# Mutating an antibody Fv against a RusA family nuclease

The target is a RusA family crossover junction endodeoxyribonuclease from Clostridia, or possibly one domain of it. The binder, an antibody Fv, sits on a set of strands and neighbouring loops that mix hydrophobic and charged side chains. All structures and binding effects here are computed predictions, not experimental findings.

Target sequence: MAKFKPSEPYKSGVRLITKWCFPRGKHQDGEYRTTKPDTDNLQKMLKDCMTALGFWSDDAFVASEICEKFWAEVSGIYIKVEML

Starting Fv: VH: QVQLQQSDAELVKPGASVKISCKASGYTFTHFEIHWAKQKPEQGLEWIGYIWPKYGITKYNEKFKGKATLTADKSSSTAYMQLNSLTSEDSAVYFCKRFASAHWGQGTTLTVSS VL: DIQMTQSPASLSVSVGETVTITCRASENIYNGLAWYQQKQGKSPQLLVYAASNLFDGVPSRFSGSGSGTQYSLKINSLQSEDFGSYYCQHYYMDTYTFGGGTRLEIK

The predicted pose of the binder on its target:
């Protein structure tokens, strides 16, 4: 799992964009995953981790989130942080 | 199955513009970014940028800002890269690739000559 | 921007040898790295993603390793079909830089 860390903590509001890509098996590549795990659990775990790593002082700075779950050929957690 | 079909090779004159297409199939086009890369003959790969079709969000390698313009047509599931003010330095093979995928387009060869 | 330094730039080897190609990032990329093989005239093909995950269908003689700023691709018992060019690419912090490439030639 790749972790992303800026050189300095974010100081203003951010949009957190994540794509959670799971190994697809027999599912079509790029199809939404509509089974567990739940997106809110995934995002809570990720934001707790990012806060501990110093991305921001408090995850309250995350004012906007886009979180999507997929079945994909190349699995992983793809993270983008946009400053607002 | 994911497929990316690129437009045919182009032979163009210096100073012109060209628009290379990348038609996607086998997945929901708006779910993932389409990336573009340049490869000059017998040289390495350079990342150009991407477009995320759902939102029209683009990001460019700074080297290619002003040279490349990335667009997408959701109704035809096609991404486009326009290259402007062509010079011989733009002669290369250009690839498209979906993010989070092992699949690349077959490449489009651009030759800029007088 | 994160720079990727790939070495060696070229290598002549015999079938059956073991090859190691390295990529060094200018800062920690947290295993956000892929390895590609490219045959002449063809599109790149994915070998390894997330530094060490072998893509489905890639022969087990290929392996990826490393962390932080240093990453390697290893090819055990090289086969004649393995010659070509190899590239690393990072995908950390929404940027995507390729290494300079390694041309692998068969003696």
């Amino acid at each position: 799992m790749a972790k992303f860390k800026p050189s300095e903590p974010y100081k203003s509001g951010v949009r957190l964009i994540t794509k959670w890509c799971f190994p697809r098996g027999k599912h079509q590549d790029g199809e939404y995953r509509t089974t567990k795990p739940d997106t809110d659990n995934l995002q809570k775990m990720l934001k707790d981790c990012m806060t501990a790593l110093g991305f921001w002082s408090d995850d309250a700075f995350v004012a906007s989130e886009i979180c999507e779950k997929f079945w994909a050929e190349v699995s992983g957690i793809y993270i983008k942080v946009e400053m607002l | 199955q994911v497929q990316l079909q690129q437009s045919d090779a182009e032979l163009v004159k210096p100073g012109a513009s060209v628009k290379i297409s990348c038609k996607a199939s086998g997945y929901t086009f708006t779910h993932f970014e389409i990336h573009w890369a340049k490869q000059k003959p017998e040289q390495g790969l350079e990342w150009i940028g991407y477009i995320w079709p759902k939102y029209g969000i683009t990001k460019y390698n700074e080297k290619f800002k002003g040279k490349a313009t990335l667009t997408a047509d959701k109704s035809s599931s096609t991404a486009y890269m326009q290259l402007n003010s062509l010079t011989s330095e733009d002669s290369a093979v250009y690839f498209c690739k979906r993010f989070a995928s092992a699949h690349w387009g077959q490449g489009t060869t651009l030759t800029v000559s007088s | 921007d994160i720079q990727m330094t790939q070495s060696p730039a070229s290598l002549s080897v015999s079938v059956g040898e073991t090859v190691t190609i390295t990529c060094r990032a200018s800062e920690n990329i947290y295993n956000g790295l892929a390895w590609y093989q490219q045959k002449q005239g063809k599109s790149p093909q994915l070998l390894v993603y997330a530094a060490s995950n072998l893509f489905d269908g890639v022969p087990s003689r290929f392996s990826g390793s490393g962390s932080g700023t240093q990453y390697s691709l290893k090819i055990n018992s090289l086969q004649s079909e393995d010659f070509g060019s190899y590239y690393c690419q990072h995908y950390y912090m929404d940027t995507y830089t390729f290494g300079g490439g390694t041309r692998l030639e068969i003696k």

Numbering is sequential along each chain, rather than by an antibody scheme. Binder residues are marked VH or VL, and all others belong to the target.

At the start, VH CDR-H1 lies against Lys19, Gly30 and Phe70, CDR-H2 reaches Ile17, Ile66 and Glu68, and CDR-H3 meets Asp29, Glu73 and Tyr78. VL adds contacts with Phe4, Val74 and Lys80. Each round mutates the parent, the best design so far.

## Round 1: VH Ala102Ser

The predicted outcome of VH Ala102Ser is no real change in binding. This CDR-H3 residue already hydrogen-bonds to Glu73 through its backbone. Serine adds a side-chain bond, but may merely be replacing water as the carboxylate's partner. The parent stays.

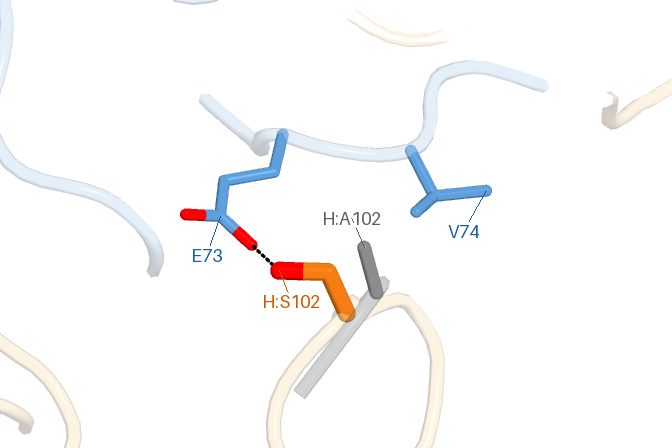
VH Ala102Ser near Glu73 and Val74, with the old side chain gray, the new one orange and target residues blue. Each close-up shows one of several predicted models, with close polar atoms joined by dashes; the text follows the consensus of the predictions, so the two can differ.

## Round 2: VH Ala102Gly + VL Phe55Leu + VL Met93Phe

These mutations leave the modelled hold on the target about as it was. VH Gly102 keeps the backbone bond to Glu73, and VL Leu55 still rests against that glutamate. In CDR-L3, VL Phe93 reaches target Phe4, Phe55 and Ile79, where methionine had no stable partner. Meanwhile Tyr78 trades VH Ala100 and VL Tyr91 for VH Glu33 and VH Tyr50, so gains and losses may cancel. Nothing is kept.

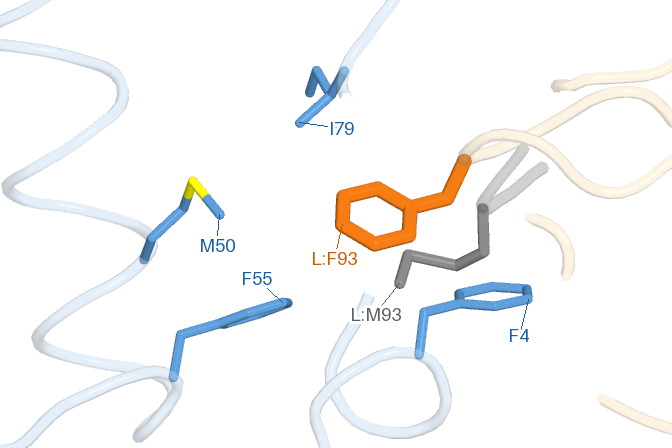
VL Met93Phe near target Phe4, Phe55 and Ile79, with the old binder laid onto the new pose.

## Round 3: VL Met93Leu

VL Met93Leu is worth a look, because it hardly moves predicted binding. Leucine settles against Phe4 and Ile79, but this extra hydrophobic contact brings no evident reward. Methionine stays.

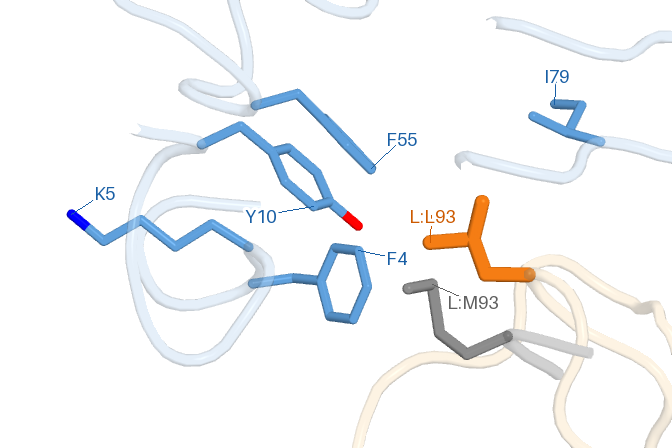
VL Met93Leu near target Phe4, Phe55 and Ile79.

## Round 4: VH Phe32Thr

VH Phe32Thr appears detrimental to predicted binding. The CDR-H1 phenylalanine lies against Lys19, Gly30 and Phe70, whereas threonine only grazes Phe70. The short side chain probably leaves this surface poorly covered, and new CDR-H2 contacts with Glu68 do not compensate. The parent stays.

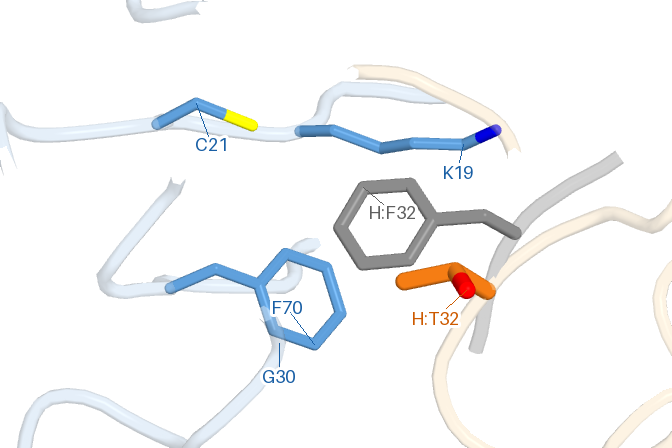
VH Phe32Thr near Lys19, Gly30 and Phe70.

## Round 5: VL Tyr30Phe

VL Tyr30Phe renders the modelled binder neither more nor less potent. Without the hydroxyl, this CDR-L1 ring goes from brushing Ala2 and Lys3 to resting on them, while VL Tyr91 loses Tyr78. The mutation is dropped.

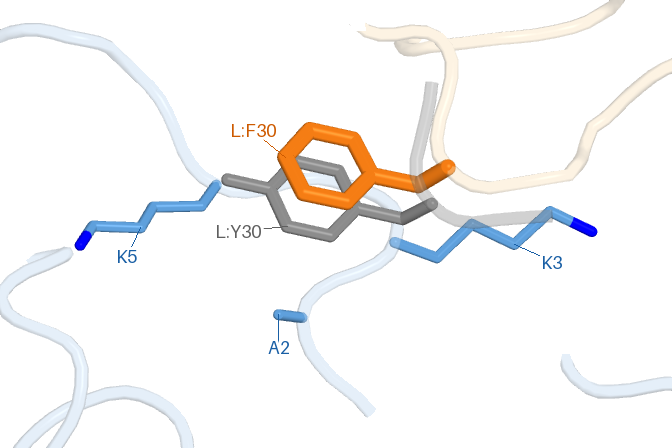
VL Tyr30Phe near Ala2, Lys3 and Lys5.

## Round 6: VH Phe32Ile + VL Tyr30Val + VL Asn31Ile + VL Tyr49Asp

In terms of predicted binding, this set is a large step backward. The complex cannot be placed reliably, so new contacts are unknown. Aromatic rings disappear from VH 32, VL 30 and framework position VL 49, which rested on Val74 and Ser75; VL Asn31 had no stable contact. Lost packing is a plausible cause, but no single mutation can be blamed. All are discarded.

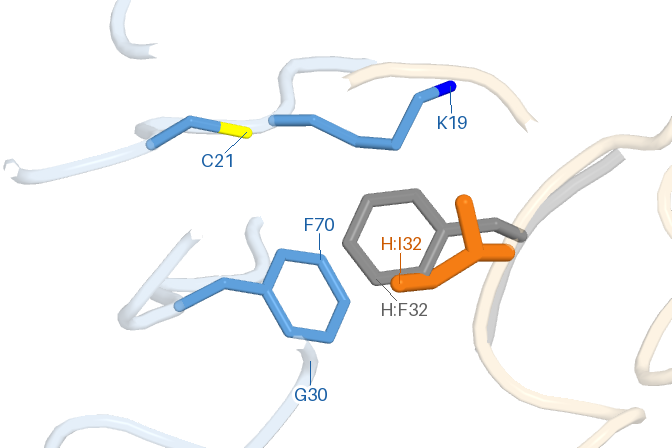
VH Phe32Ile near Lys19, Gly30 and Phe70.

## Round 7: VH Phe32His + VH Tyr55Asp + VH Arg98Lys

The computed outcome of this trio is a loss of binding. VH His32 keeps Gly30 and Phe70 but not Lys19, and VH Asp55 gives up tyrosine's packing on Ile66. VH Lys98 preserves the salt bridge to Asp29. Suspicion therefore falls on the more polar residues at VH 32 and 55, though neither is isolated. The parent stays.

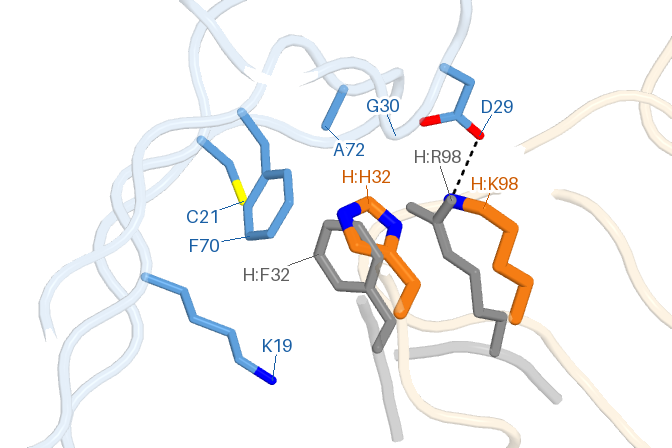
VH Phe32His and VH Arg98Lys near Lys19, Asp29, Gly30 and Phe70.

## Round 8: VH Phe99Leu

VH Phe99Leu leaves the predicted hold on the target much tighter. Both residues pack against Tyr78 from CDR-H3, and the changes elsewhere are losses, including VH Phe32's contact with Lys19. The contacts do not explain the gain; perhaps the smaller, more flexible leucine fits with less strain. This becomes the parent.

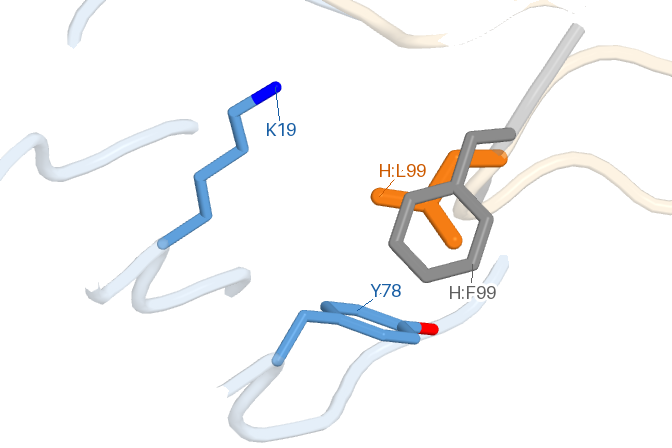
VH Phe99Leu near Lys19 and Tyr78.

## Round 9: VH Lys54Arg + VH Ala102Ser + VL Gly32Asn + VL Asn53Arg

This set is worth a look, because it improves predicted binding. In CDR-H2, VH Arg54 keeps lysine's salt bridge to Glu68 and adds a hydrogen bond to target Tyr32. VH Ser102 again bonds to Glu73, although it was neutral alone. Neither VL position makes stable contact before or after, and VL Asp94 loses its bonds to Ile79 and Lys80. Credit cannot be divided, and all four mutations go forward.

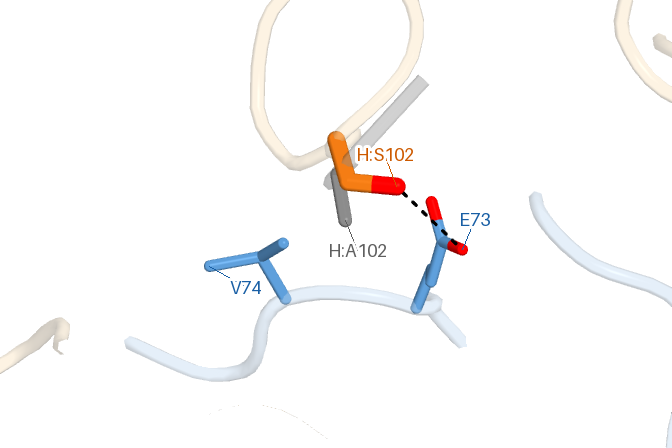
VH Ala102Ser near Glu73 and Val74.

## Round 10: VH Phe32Tyr

VH Phe32Tyr appears harmful to binding in the model. Tyrosine keeps Gly30 and Phe70 and regains Lys19, while VL Asp94 recovers its bonds and VH Ser101 loses its own to Glu73. The contacts give no clear reason, but the hydroxyl may be awkward to accommodate here. Phenylalanine stays.

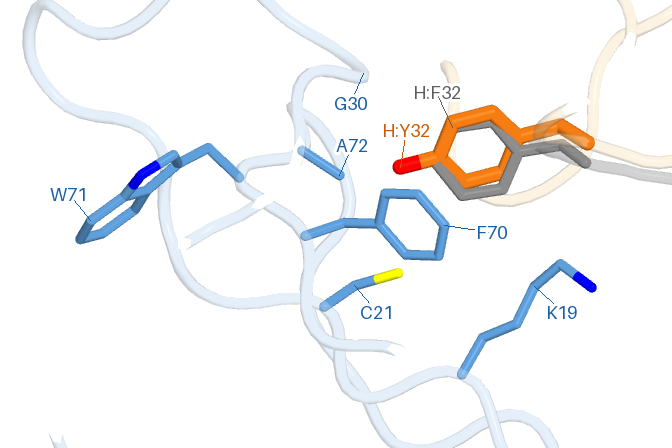
VH Phe32Tyr near Lys19, Cys21, Gly30 and Phe70.

## Round 11: VH Phe32Asp + VL Tyr30Arg + VL Phe55Leu + VL Tyr92Ile

These mutations render the binder about as potent as the parent, by prediction. VH Asp32 exchanges ring packing for a salt bridge to Lys19, which may offset the loss. VL Arg30 leaves Phe4 and only skims the target's N-terminus, VL Ile92 keeps Phe4 but loses Lys5, and VL Leu55 stays on Glu73. None is kept.

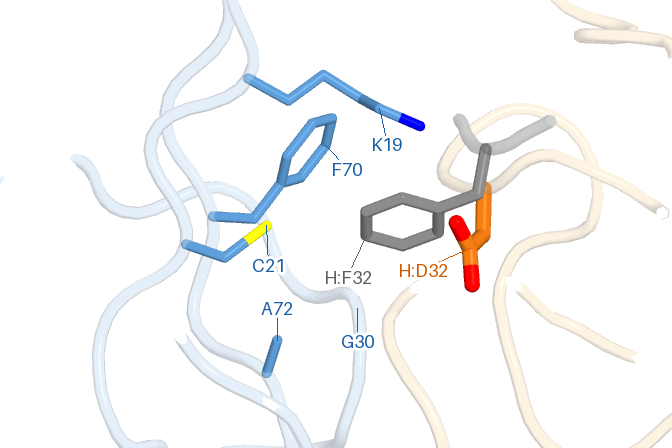
VH Phe32Asp near Lys19, Gly30 and Phe70.

## Round 12: VH Phe32Ile + VH Ala100Thr + VH Ser101Lys + VL Phe55Glu

For modelled binding, this set is a major setback, and no trustworthy pose emerges. In the parent, VH Ala100 packs on Tyr78 and bonds to the Val74 backbone, while VH Ser101 and VL Phe55 meet Glu73. Glutamate at VL 55 could repel Glu73, and larger CDR-H3 residues could crowd the interface. VH Phe32Ile recurs from round 6, but is never isolated. The parent stays.

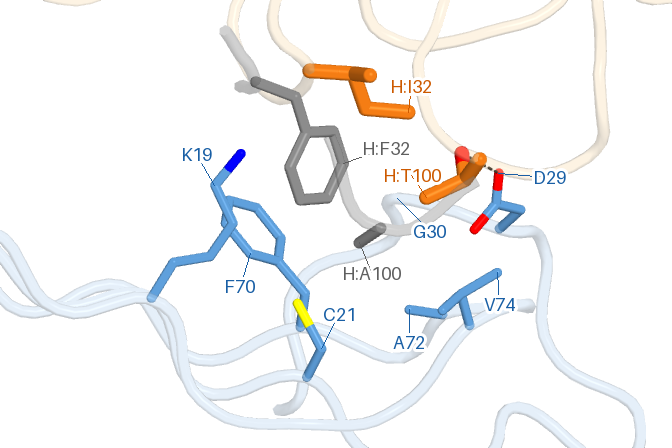
VH Phe32Ile and VH Ala100Thr near Gly30, Phe70 and Val74.

## Round 13: VL Tyr30Met + VL Phe55Leu + VL Tyr96Leu

The predicted outcome of these mutations is improved binding. VL Met30 leaves Phe4 and just brushes Leu53, VL Leu55 remains against Glu73, and VL Leu96 loses tyrosine's faint contact with Tyr78. Elsewhere, VH Phe32 gains Cys21, VL Asp94 regains its backbone bond to Ile79, and VH Ser101 loses its bond to Glu73. The benefit may thus be indirect, with slimmer side chains letting the Fv settle. All three go forward.

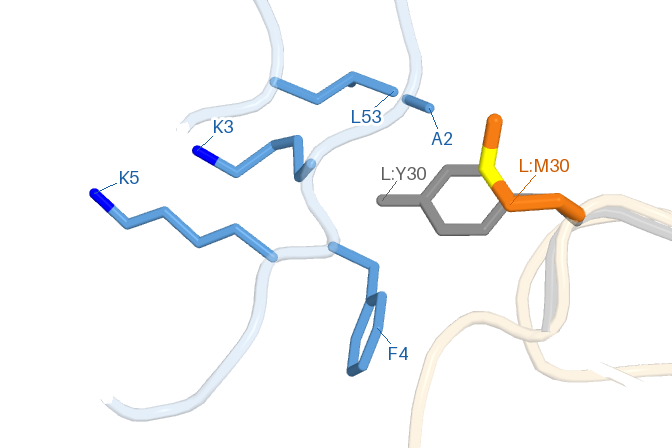
VL Tyr30Met near Phe4 and Leu53.

## Round 14: VH Arg54Tyr

VH Arg54Tyr leaves the computed hold essentially unchanged. Tyrosine loses both the Glu68 salt bridge and the hydrogen bond to target Tyr32. Those interactions seem dispensable, which cautions against crediting arginine for round 9. The parent stays.

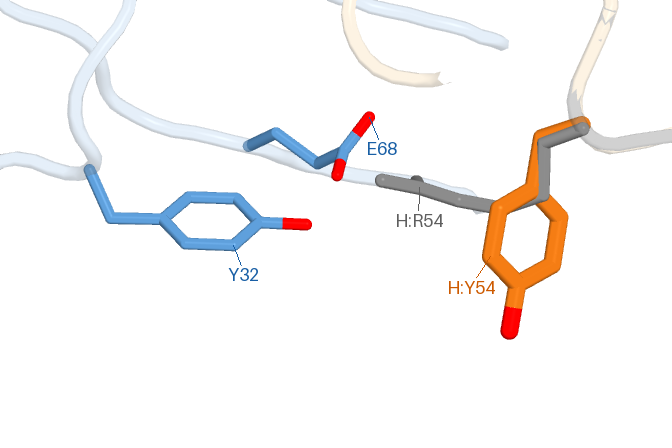
VH Arg54Tyr near target Tyr32 and Glu68.

## Round 15: VH Ile57His

VH Ile57His is worth a look, because it barely shifts predicted binding. This CDR-H2 position goes from grazing Glu82 to hydrogen-bonding with it, while VL Asp94 loses its backbone bond to Ile79. The changes may cancel, and isoleucine stays.

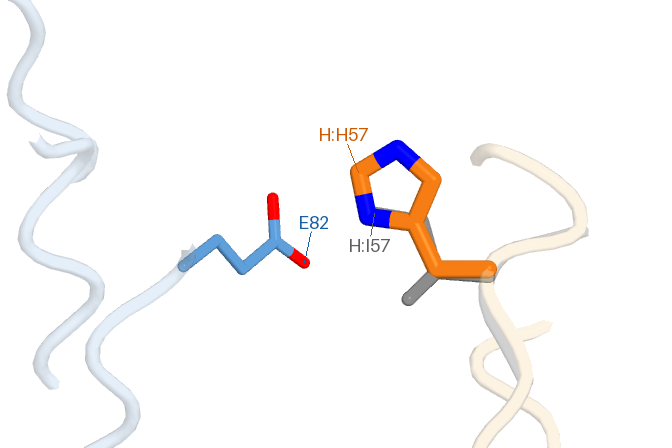
VH Ile57His near Glu82.

## Round 16: VH Tyr27Gly + VH Ser101Glu + VL Asp94Glu

This trio appears strongly detrimental to predicted binding. VH Glu101 puts a negative charge against Asp29, which serine only brushed, and VH Arg98 loses its salt bridge to that aspartate. VH Gly27 removes a ring that also skimmed Asp29, while VL Glu94 preserves the contacts with Ile79 and Lys80. Charge repulsion is a likely cause, although glycine could also loosen CDR-H1. All are discarded.

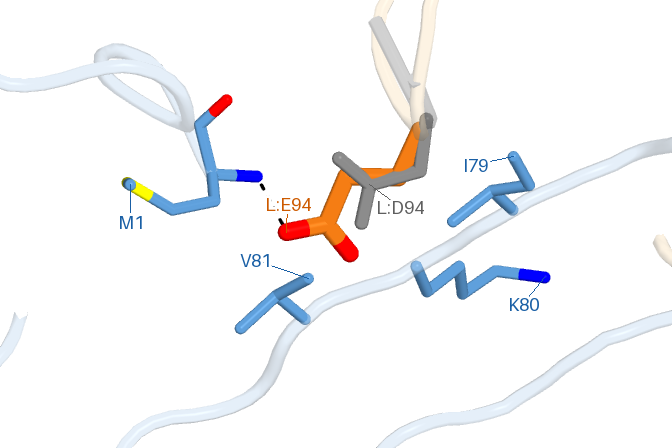
VL Asp94Glu near Ile79, Lys80 and Val81.

## The final design

The best design is that of round 13, with a confidently modelled interface and far better predicted binding than the start. It carries VH Lys54Arg + Phe99Leu + Ala102Ser and VL Tyr30Met + Gly32Asn + Asn53Arg + Phe55Leu + Tyr96Leu.

Final Fv: VH: QVQLQQSDAELVKPGASVKISCKASGYTFTHFEIHWAKQKPEQGLEWIGYIWPRYGITKYNEKFKGKATLTADKSSSTAYMQLNSLTSEDSAVYFCKRLASSHWGQGTTLTVSS VL: DIQMTQSPASLSVSVGETVTITCRASENIMNNLAWYQQKQGKSPQLLVYAASRLLDGVPSRFSGSGSGTQYSLKINSLQSEDFGSYYCQHYYMDTLTFGGGTRLEIK

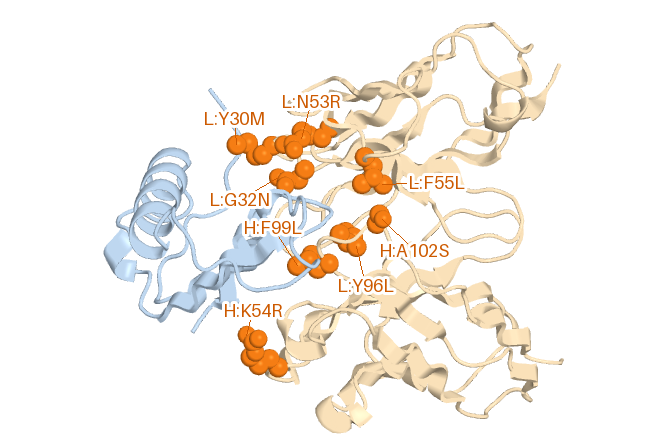
The whole final complex, with the target pale blue, the binder pale orange and side chains that differ from the start as orange spheres.

## What this target wants

The predictions most clearly favor leucine over phenylalanine at VH 99, against Tyr78. They also favor phenylalanine at VH 32, on Cys21, Gly30 and Phe70. Threonine and tyrosine each do worse there, and aspartate breaks even only alongside other mutations.

Around these, the favored design keeps a positive charge at VH 98 for Asp29 and small residues at VH 100 to 102 beside Glu73 and Val74. Leucine or phenylalanine serves at VL 55. VH Glu33 pairs with Lys19 and Lys80, VH Trp52 covers Ile17 and Ile66, and CDR-L3 spans Phe4, Tyr78 and Ile79, although not all of these contacts are tested.

The predictions argue against acidic side chains near Asp29 or Glu73, and against replacing contacting rings at VH 32 and VL 49 together, though both warnings rest on combined mutations. Extra contacts at VL 93, VH 57 or VH 102 bring no predicted gain by themselves.